# Side-chain requirements of a nanobody designed against ThiS

The starting design was a 125-residue nanobody modelled against the sulfur carrier protein ThiS from Planctomycetota. All structures and binding effects described here came from computation rather than experiment.

Target sequence: MRITVNGEPQEVEQGTTLAALIERLGLAGQPCAAEVNKALVPKRDHPSRELAEGDTVELVTLVGGG

Starting design: EVQLVESGGGVVQPGRSLRLSCAASGFTLSDDSMHWVRQAPGKGLEWIGNIEKDGGTDYNPSLKSLVTISRDDSTNTLYLQMNSLRAEDTAIYYCARVVYKDEGRKDDGDYDMYWGKGTLVTVSS

Predicted structure:
Amino acid sequence: MRITVNGEPQEVEQGTTLAALIERLGLAGQPCAAEVNKALVPKRDHPSRELAEGDTVELVTLVGGG
Amino acid sequence: EVQLVESGGGVVQPGRSLRLSCAASGFTLSDDSMHWVRQAPGKGLEWIGNIEKDGGTDYNPSLKSLVTISRDDSTNTLYLQMNSLRAEDTAIYYCARVVYKDEGRKDDGDYDMYWGKGTLVTVSS
Repeated sequence: MRITVNGEPQEVEQGTTLAALIERLGLAGQPCAAEVNKALVPKRDHPSRELAEGDTVELVTLVGGG
Repeated sequence: EVQLVESGGGVVQPGRSLRLSCAASGFTLSDDSMHWVRQAPGKGLEWIGNIEKDGGTDYNPSLKSLVTISRDDSTNTLYLQMNSLRAEDTAIYYCARVVYKDEGRKDDGDYDMYWGKGTLVTVSS
């Protein structure tokens, strides 16, 4: 299925979760804020939020060091 | 009960300054990594910056000259000072709390993240 991540098209398998997408993109090592279809998705929901054909995903890492 | 409540949003004219507040309850702000994030209408999330436990701040390089993050430990309140506001700064502004888990290893992404409801800032002439 095709989704858009940060404005770029991506091909993912049906049933791909937001958490799986974040891990696939190498962003799981830092706090990552996520929005699907203009709605903020809390961290606790990332593992259960299944993506759908045509979803628009915006990801940003909260990079400030630590 | 843990809560984050943003305030100070509203309609402001271009060129003005505005200070947003994030009142925290149920935890001590200085124990955690606190962040500001915004979302302009029809746009994605944009990280503004943070303040760490030791008081150190870091900022999105594109915003660094325009914003300042601070906190007041006596009132348990996080602040975002914004200067020289422009129409592109119109957004919902969120404070976010990042808590690294005691048992986790920080390098494997073991954290919780909590969000306030957001406060709307509209920059319009």

Residues were numbered sequentially along each chain, without an antibody scheme. The binder's framework covered the target's strands: L45 and W115 lay against target A33 and L40, and binder Q39 hydrogen-bonded to target E35. Binder H35 and W47 met target L62, while V98, Y100, Y111 and M113 of the CDR3 loop gathered around target P31. Each variant was compared with the parent sequence, the best design up to that point.

## 1. H35L, Y111V and M113A

After H35L, Y111V and M113A, the binder was predicted to bind far more loosely. In the parent sequence, H35 and M113 had covered target L62, and binder Y111 had hydrogen-bonded to the backbone of target C32. The variant could not be placed reliably, so loss of these contacts was only a plausible explanation.

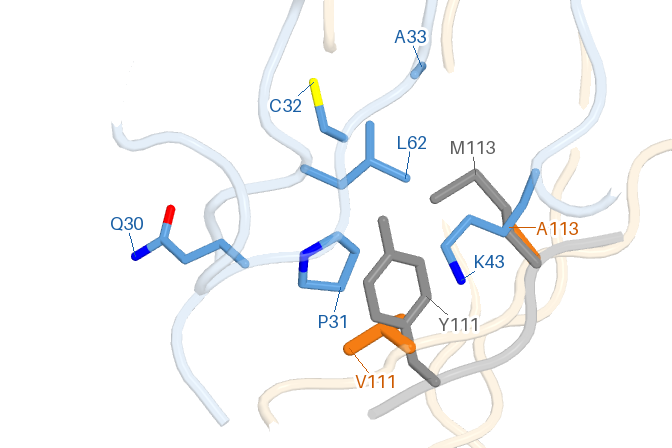
M113A and Y111V are overlaid on the parent pose near target P31, K43 and L62, with old side chains gray, new ones orange and target residues blue. The close-ups each come from a single predicted structure, whose polar contacts are dashed; a bond that most other predictions lack is treated as absent in the text.

## 2. N50H, D58A and Y111H

For predicted binding, the combination of N50H, D58A and Y111H was detrimental. The first two positions, in CDR2, had lain beside target G64. Histidine may have lacked tyrosine's reach toward target C32, but no dependable pose emerged to confirm this.

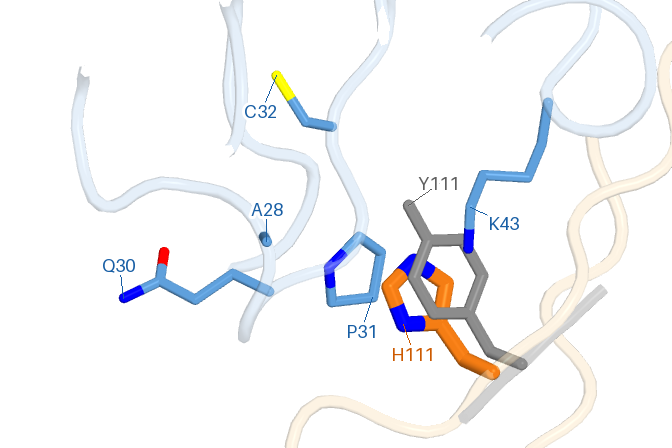
Y111H is shown with target Q30, P31, C32 and K43.

## 3. K106T, D107T and Y111V

Comparing K106T, D107T and Y111V with the parent sequence gave the predicted advantage to the parent. Binder K106 and D107 had only grazed target G29, whereas binder Y111 had rested against target Q30, P31 and K43. Losing the ring seemed the likeliest cause, although the variant's placement was uncertain.

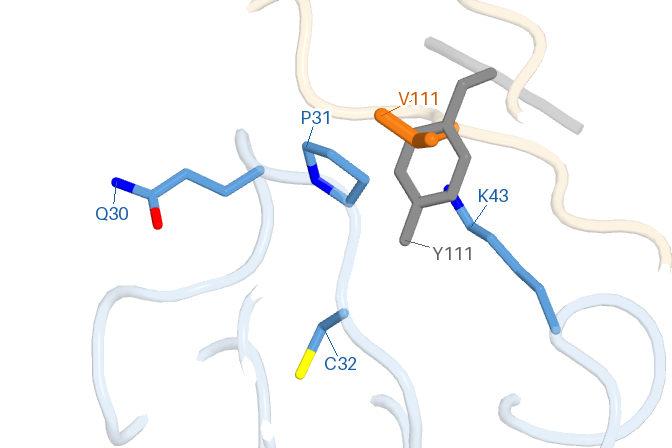
Y111V appears beside target Q30, P31, C32 and K43.

## 4. H35L, Y100W and M113W

With H35L, Y100W and M113W, the binder was expected to bind much more weakly. The original side chains had lain against target P31, L62 or both. Bulky tryptophans might have crowded this patch, but the modelled geometry was too uncertain to tell.

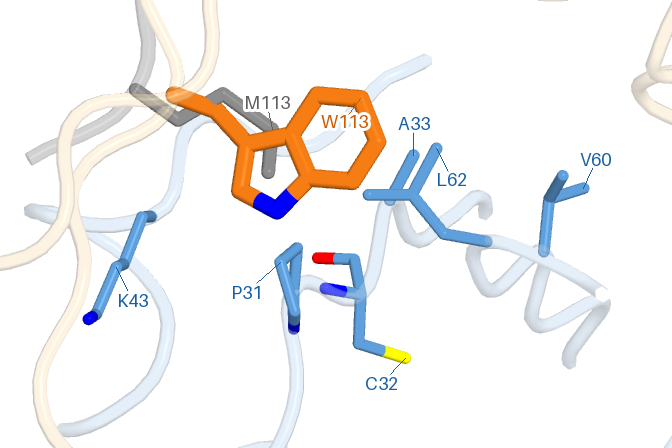
M113W is drawn with target P31, A33, V60 and L62.

## 5. T28S, D58N and M113D

As far as computed binding went, T28S, D58N and M113D were strongly beneficial, and all three entered the parent sequence. Binder M113 had contacted target P31 and L62. The aspartate instead lay against target P42 and K43, hydrogen-bonding to the K43 backbone and, through its own backbone, to target R44. A carboxylate plausibly suited this positively charged start of a helix.

Binder position 28, in CDR1, made no steady contact before or after, and N58 only brushed target G64, where D58 had packed. Binder W47 lost its packing with target G64, as did binder Y111 with target Q30. The contacts pointed to M113D, although this variant did not isolate it.

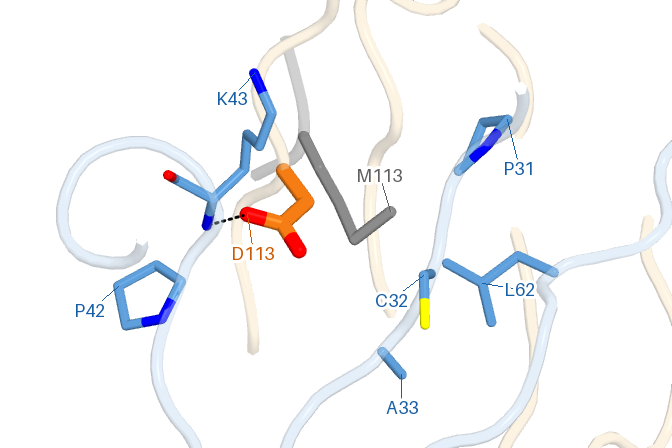
M113D is shown among target P31, P42, K43 and L62.

## 6. D54G, E103P and D110N

Set against the new parent sequence, D54G, E103P and D110N produced a predicted tie and were not retained. Binder positions 54 and 103 stayed off the interface. Position 110 lost a glancing contact with target K43, while binder D108 settled against target G29.

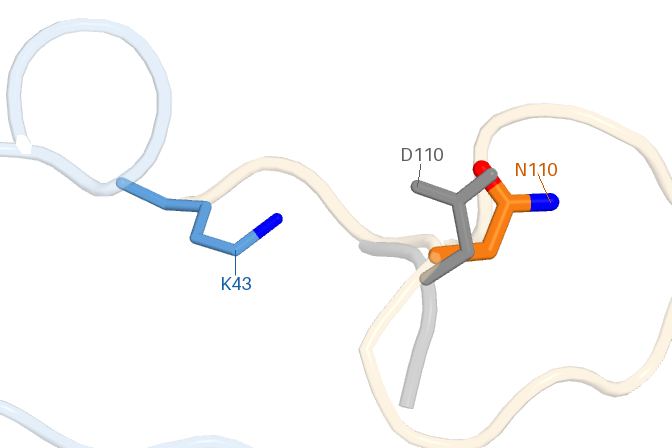
D110N appears with target K43.

## 7. E52M, D110R and D113S

After E52M, D110R and D113S, modelled binding was far weaker. Binder S113 kept the hydrogen bond to the target K43 backbone but lost the packing on target P42 and K43 and the bond to R44, although binder W115 gained contact with target P42. Binder positions 52 and 110 remained peripheral. Removing negative charge and adding arginine near this basic patch may have been costly.

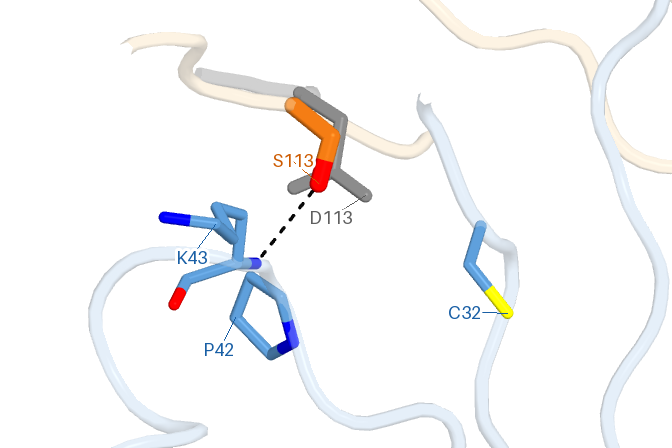
D113S is drawn beside target C32, P42 and K43.

## 8. Y100F, G109M and D113P

In terms of predicted affinity, Y100F, G109M and D113P were highly detrimental. No trustworthy pose was obtained. Proline lacked both the carboxylate and the backbone NH of binder D113, and methionine added bulk where glycine had skirted target A28, G29 and K43; either could have contributed.

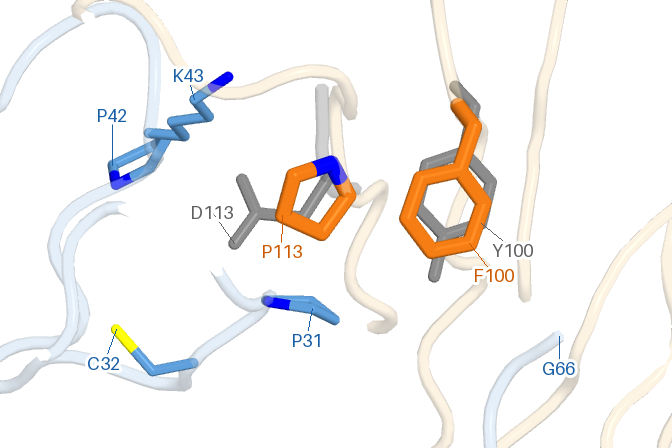
D113P and Y100F are shown with target P31, P42 and K43.

## 9. E52D, K106P and D112E

The variant carrying E52D, K106P and D112E drew level with the parent sequence in predicted binding and was set aside. Both acidic replacements touched the target only lightly, as before, and binder position 106 remained uninvolved. The backbone bond from binder D113 to target R44 disappeared, suggesting that it was dispensable.

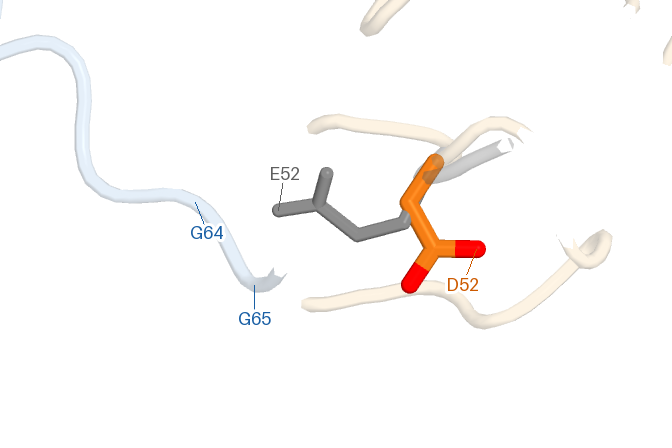
E52D appears beside target G64 and G65.

## 10. V98W, Y111R and D113T

Following V98W, Y111R and D113T, the binder was predicted to hold the target far more loosely. The mutations replaced residues that had fitted around target P31 and K43. Crowding at the proline or repulsion from the lysine was conceivable, but the complex could not be modelled with confidence.

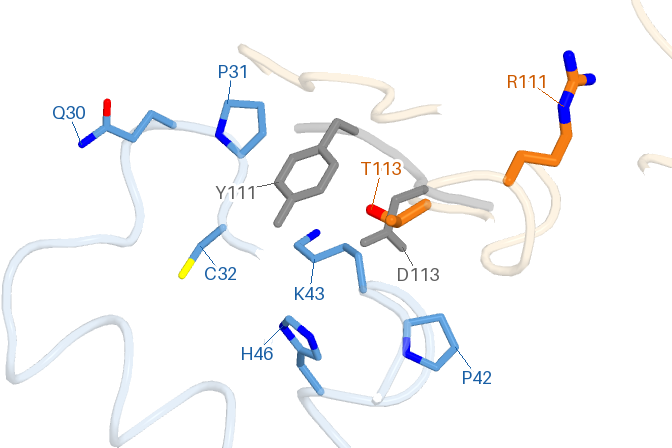
D113T and Y111R are superimposed on the parent pose near target P31, P42 and K43.

## 11. K106P, D107G and D113M

For computed binding, K106P, D107G and D113M were strongly unfavorable. The restored methionine lay against target P31, C32, A33 and L62, abandoning target P42, K43 and R44. Contacts at binder positions 106 and 107 were unchanged, suggesting that hydrophobic packing was a poor substitute for the aspartate's polar interactions.

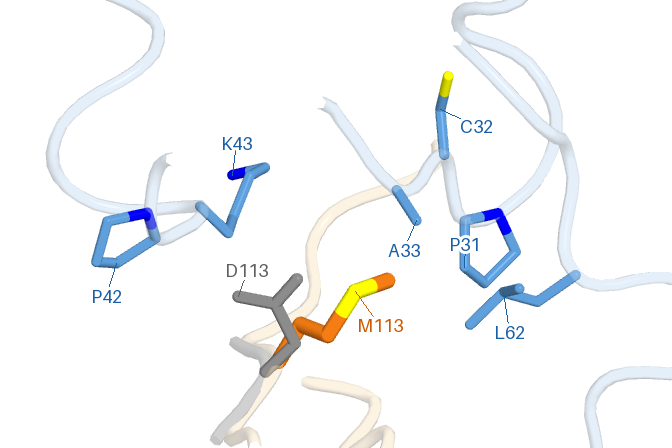
D113M is shown with target P31, A33, P42, K43 and L62.

## 12. H35L, Y100N and Y111M

Against H35L, Y100N and Y111M, the parent sequence held a large predicted advantage. The mutations removed rings that had contacted target L62 and P31, along with the tyrosine hydroxyls. Without a reliable pose, their contributions could not be separated.

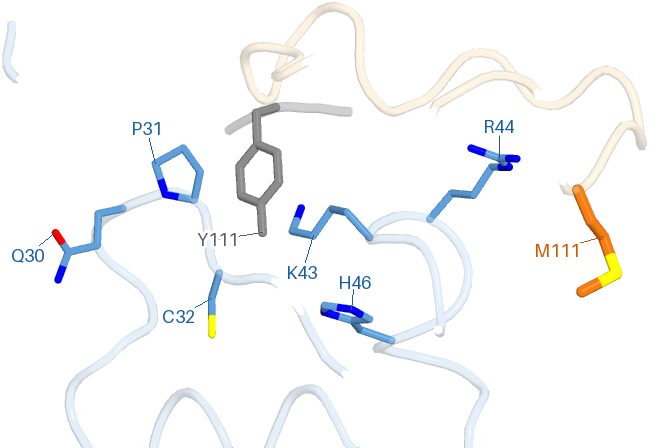
Y111M is overlaid on the parent pose beside target P31, C32 and K43.

## 13. E52D, D108A and D113M

After E52D, D108A and D113M, much looser binding was expected. Methionine again exchanged the hydrogen bonds at target K43 and R44 for contact with target P31 and L62. Binder D52 only skimmed the target's terminal glycines, and binder A108 barely reached target A28 and G29.

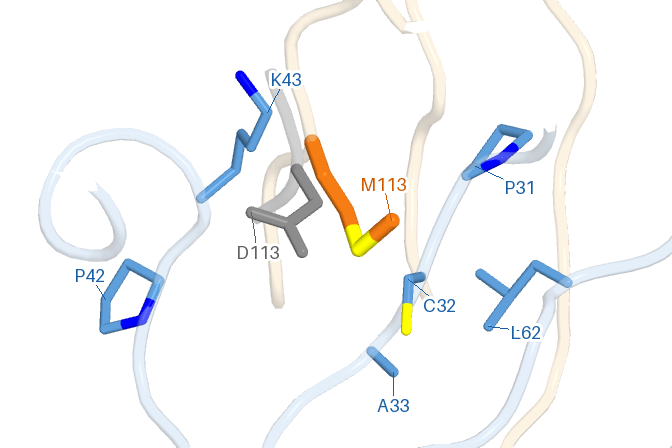
D113M appears among target P31, P42, K43 and L62.

## 14. Y100L, Y111F and D113T

As far as modelled binding went, Y100L, Y111F and D113T were severely detrimental. Binder L100 lost contact with target P31, while binder F111 kept that contact but lacked the bond to target C32. Binder T113 made only faint contacts, so several weakened interactions may have added up.

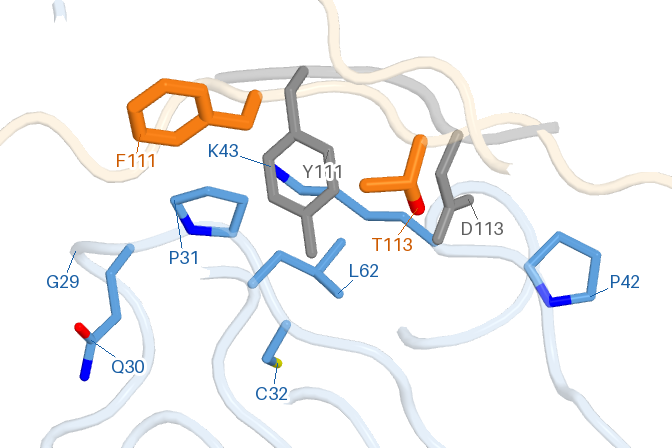
Y111F and D113T are drawn with target P31, C32, P42 and K43.

## 15. E52D, N58D and D113M

Comparing E52D, N58D and D113M with the parent sequence favored the parent by a wide predicted margin. Binder D52 made no steady contact, and D58 still only brushed target G64. Methionine shifted to target P31, C32 and L62, again implicating the loss of aspartate beside target K43.

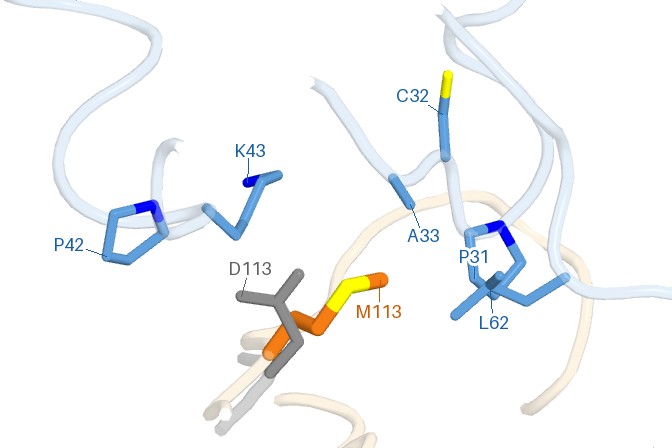
D113M is shown near target P31, C32, K43 and L62.

## 16. Y100R, G109A and D110Y

With Y100R, G109A and D110Y, the binder was predicted to bind as before, and the parent sequence was kept. Arginine preserved the packing on target P31, perhaps through its aliphatic stem. Binder A109 retained glycine's light contacts, and Y110 made no steady ones.

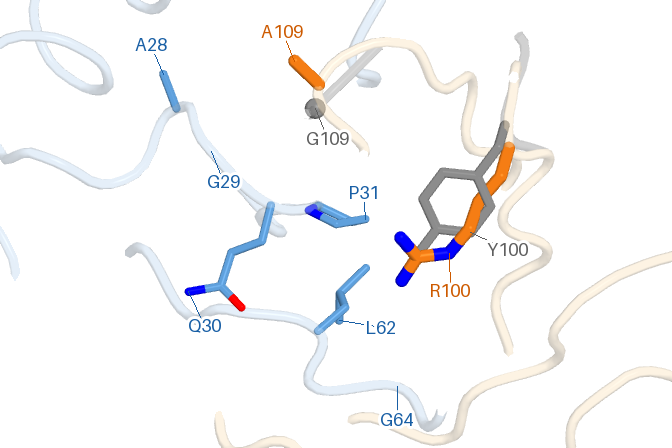
G109A and Y100R appear with target A28, G29 and P31.

## 17. E52D, Y111F and D112N

For expected affinity, E52D, Y111F and D112N were detrimental. Phenylalanine still lay against target P31 and K43 but lost the bond to the target C32 backbone, suggesting that the hydroxyl mattered. Binder N112 lost a light contact with target R44, and binder D113 its bond to that residue. A new bond from binder D52 to the target G65 backbone apparently did not compensate.

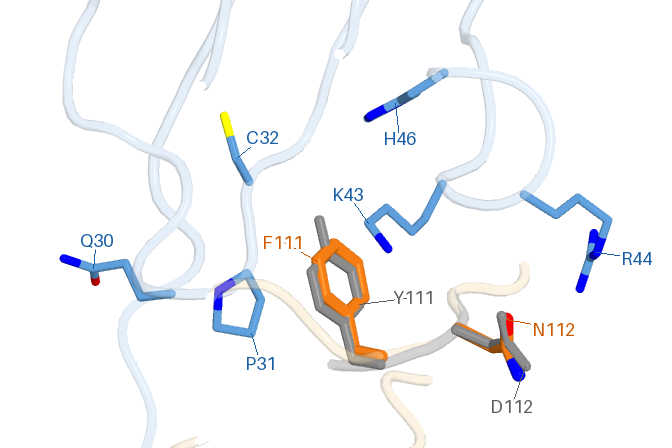
Y111F and D112N are shown with target P31, C32, K43 and R44.

## 18. L29V, K101L and D110N

Set against the parent sequence, L29V, K101L and D110N gave the variant the predicted advantage and were carried forward. None of the new side chains contacted the target steadily, and of the old ones only D110 had grazed target K43. Elsewhere, binder W47 regained target G64, and binder G109 formed a backbone-to-backbone hydrogen bond with target G29. The benefit may therefore have been indirect, through loop conformation, and could not be assigned to one mutation.

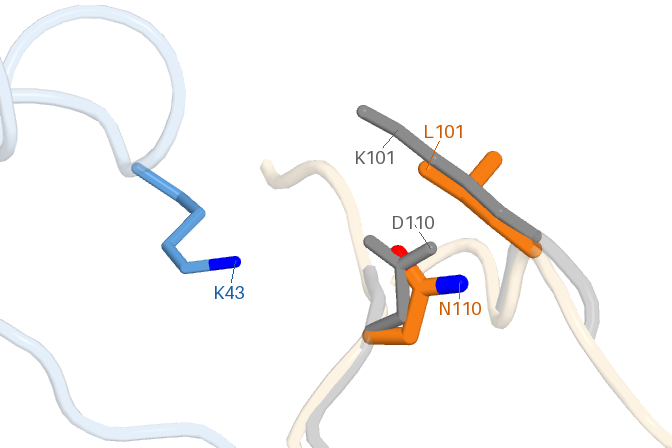
D110N and K101L are drawn with target K43.

## The final design and what the target favored

Variant 18 was the best design overall, carrying T28S, L29V, D58N, K101L, D110N and M113D. Its interface was modelled confidently, and its predicted binding was far better than that of the starting design.

Final sequence: EVQLVESGGGVVQPGRSLRLSCAASGFSVSDDSMHWVRQAPGKGLEWIGNIEKDGGTNYNPSLKSLVTISRDDSTNTLYLQMNSLRAEDTAIYYCARVVYLDEGRKDDGNYDDYWGKGTLVTVSS

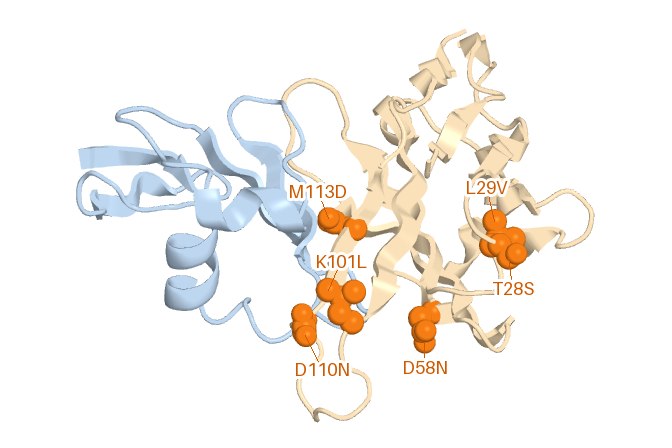
The final complex is shown with the target pale blue, the binder pale orange and side chains differing from the start as orange spheres.

The predictions favored aspartate at binder position 113, beside target P42 and K43, and tyrosine at binder position 111, offering a ring to target P31 and a hydrogen bond to the target C32 backbone. Every variant replacing either fared worse, although always alongside other mutations.

The remaining interface rested on binder V98 and Y100 against target P31, binder H35 against target L62, and the framework's polar Q39 and hydrophobic L45, W47, Y94 and W115, which were never varied. Binder position 100 accepted arginine, and peripheral positions such as 54, 103 and 110 tolerated change. The predictions argued against uncharged residues at binder position 113, against even phenylalanine at 111 and, less certainly, against leucine at 35 or tryptophan around target P31.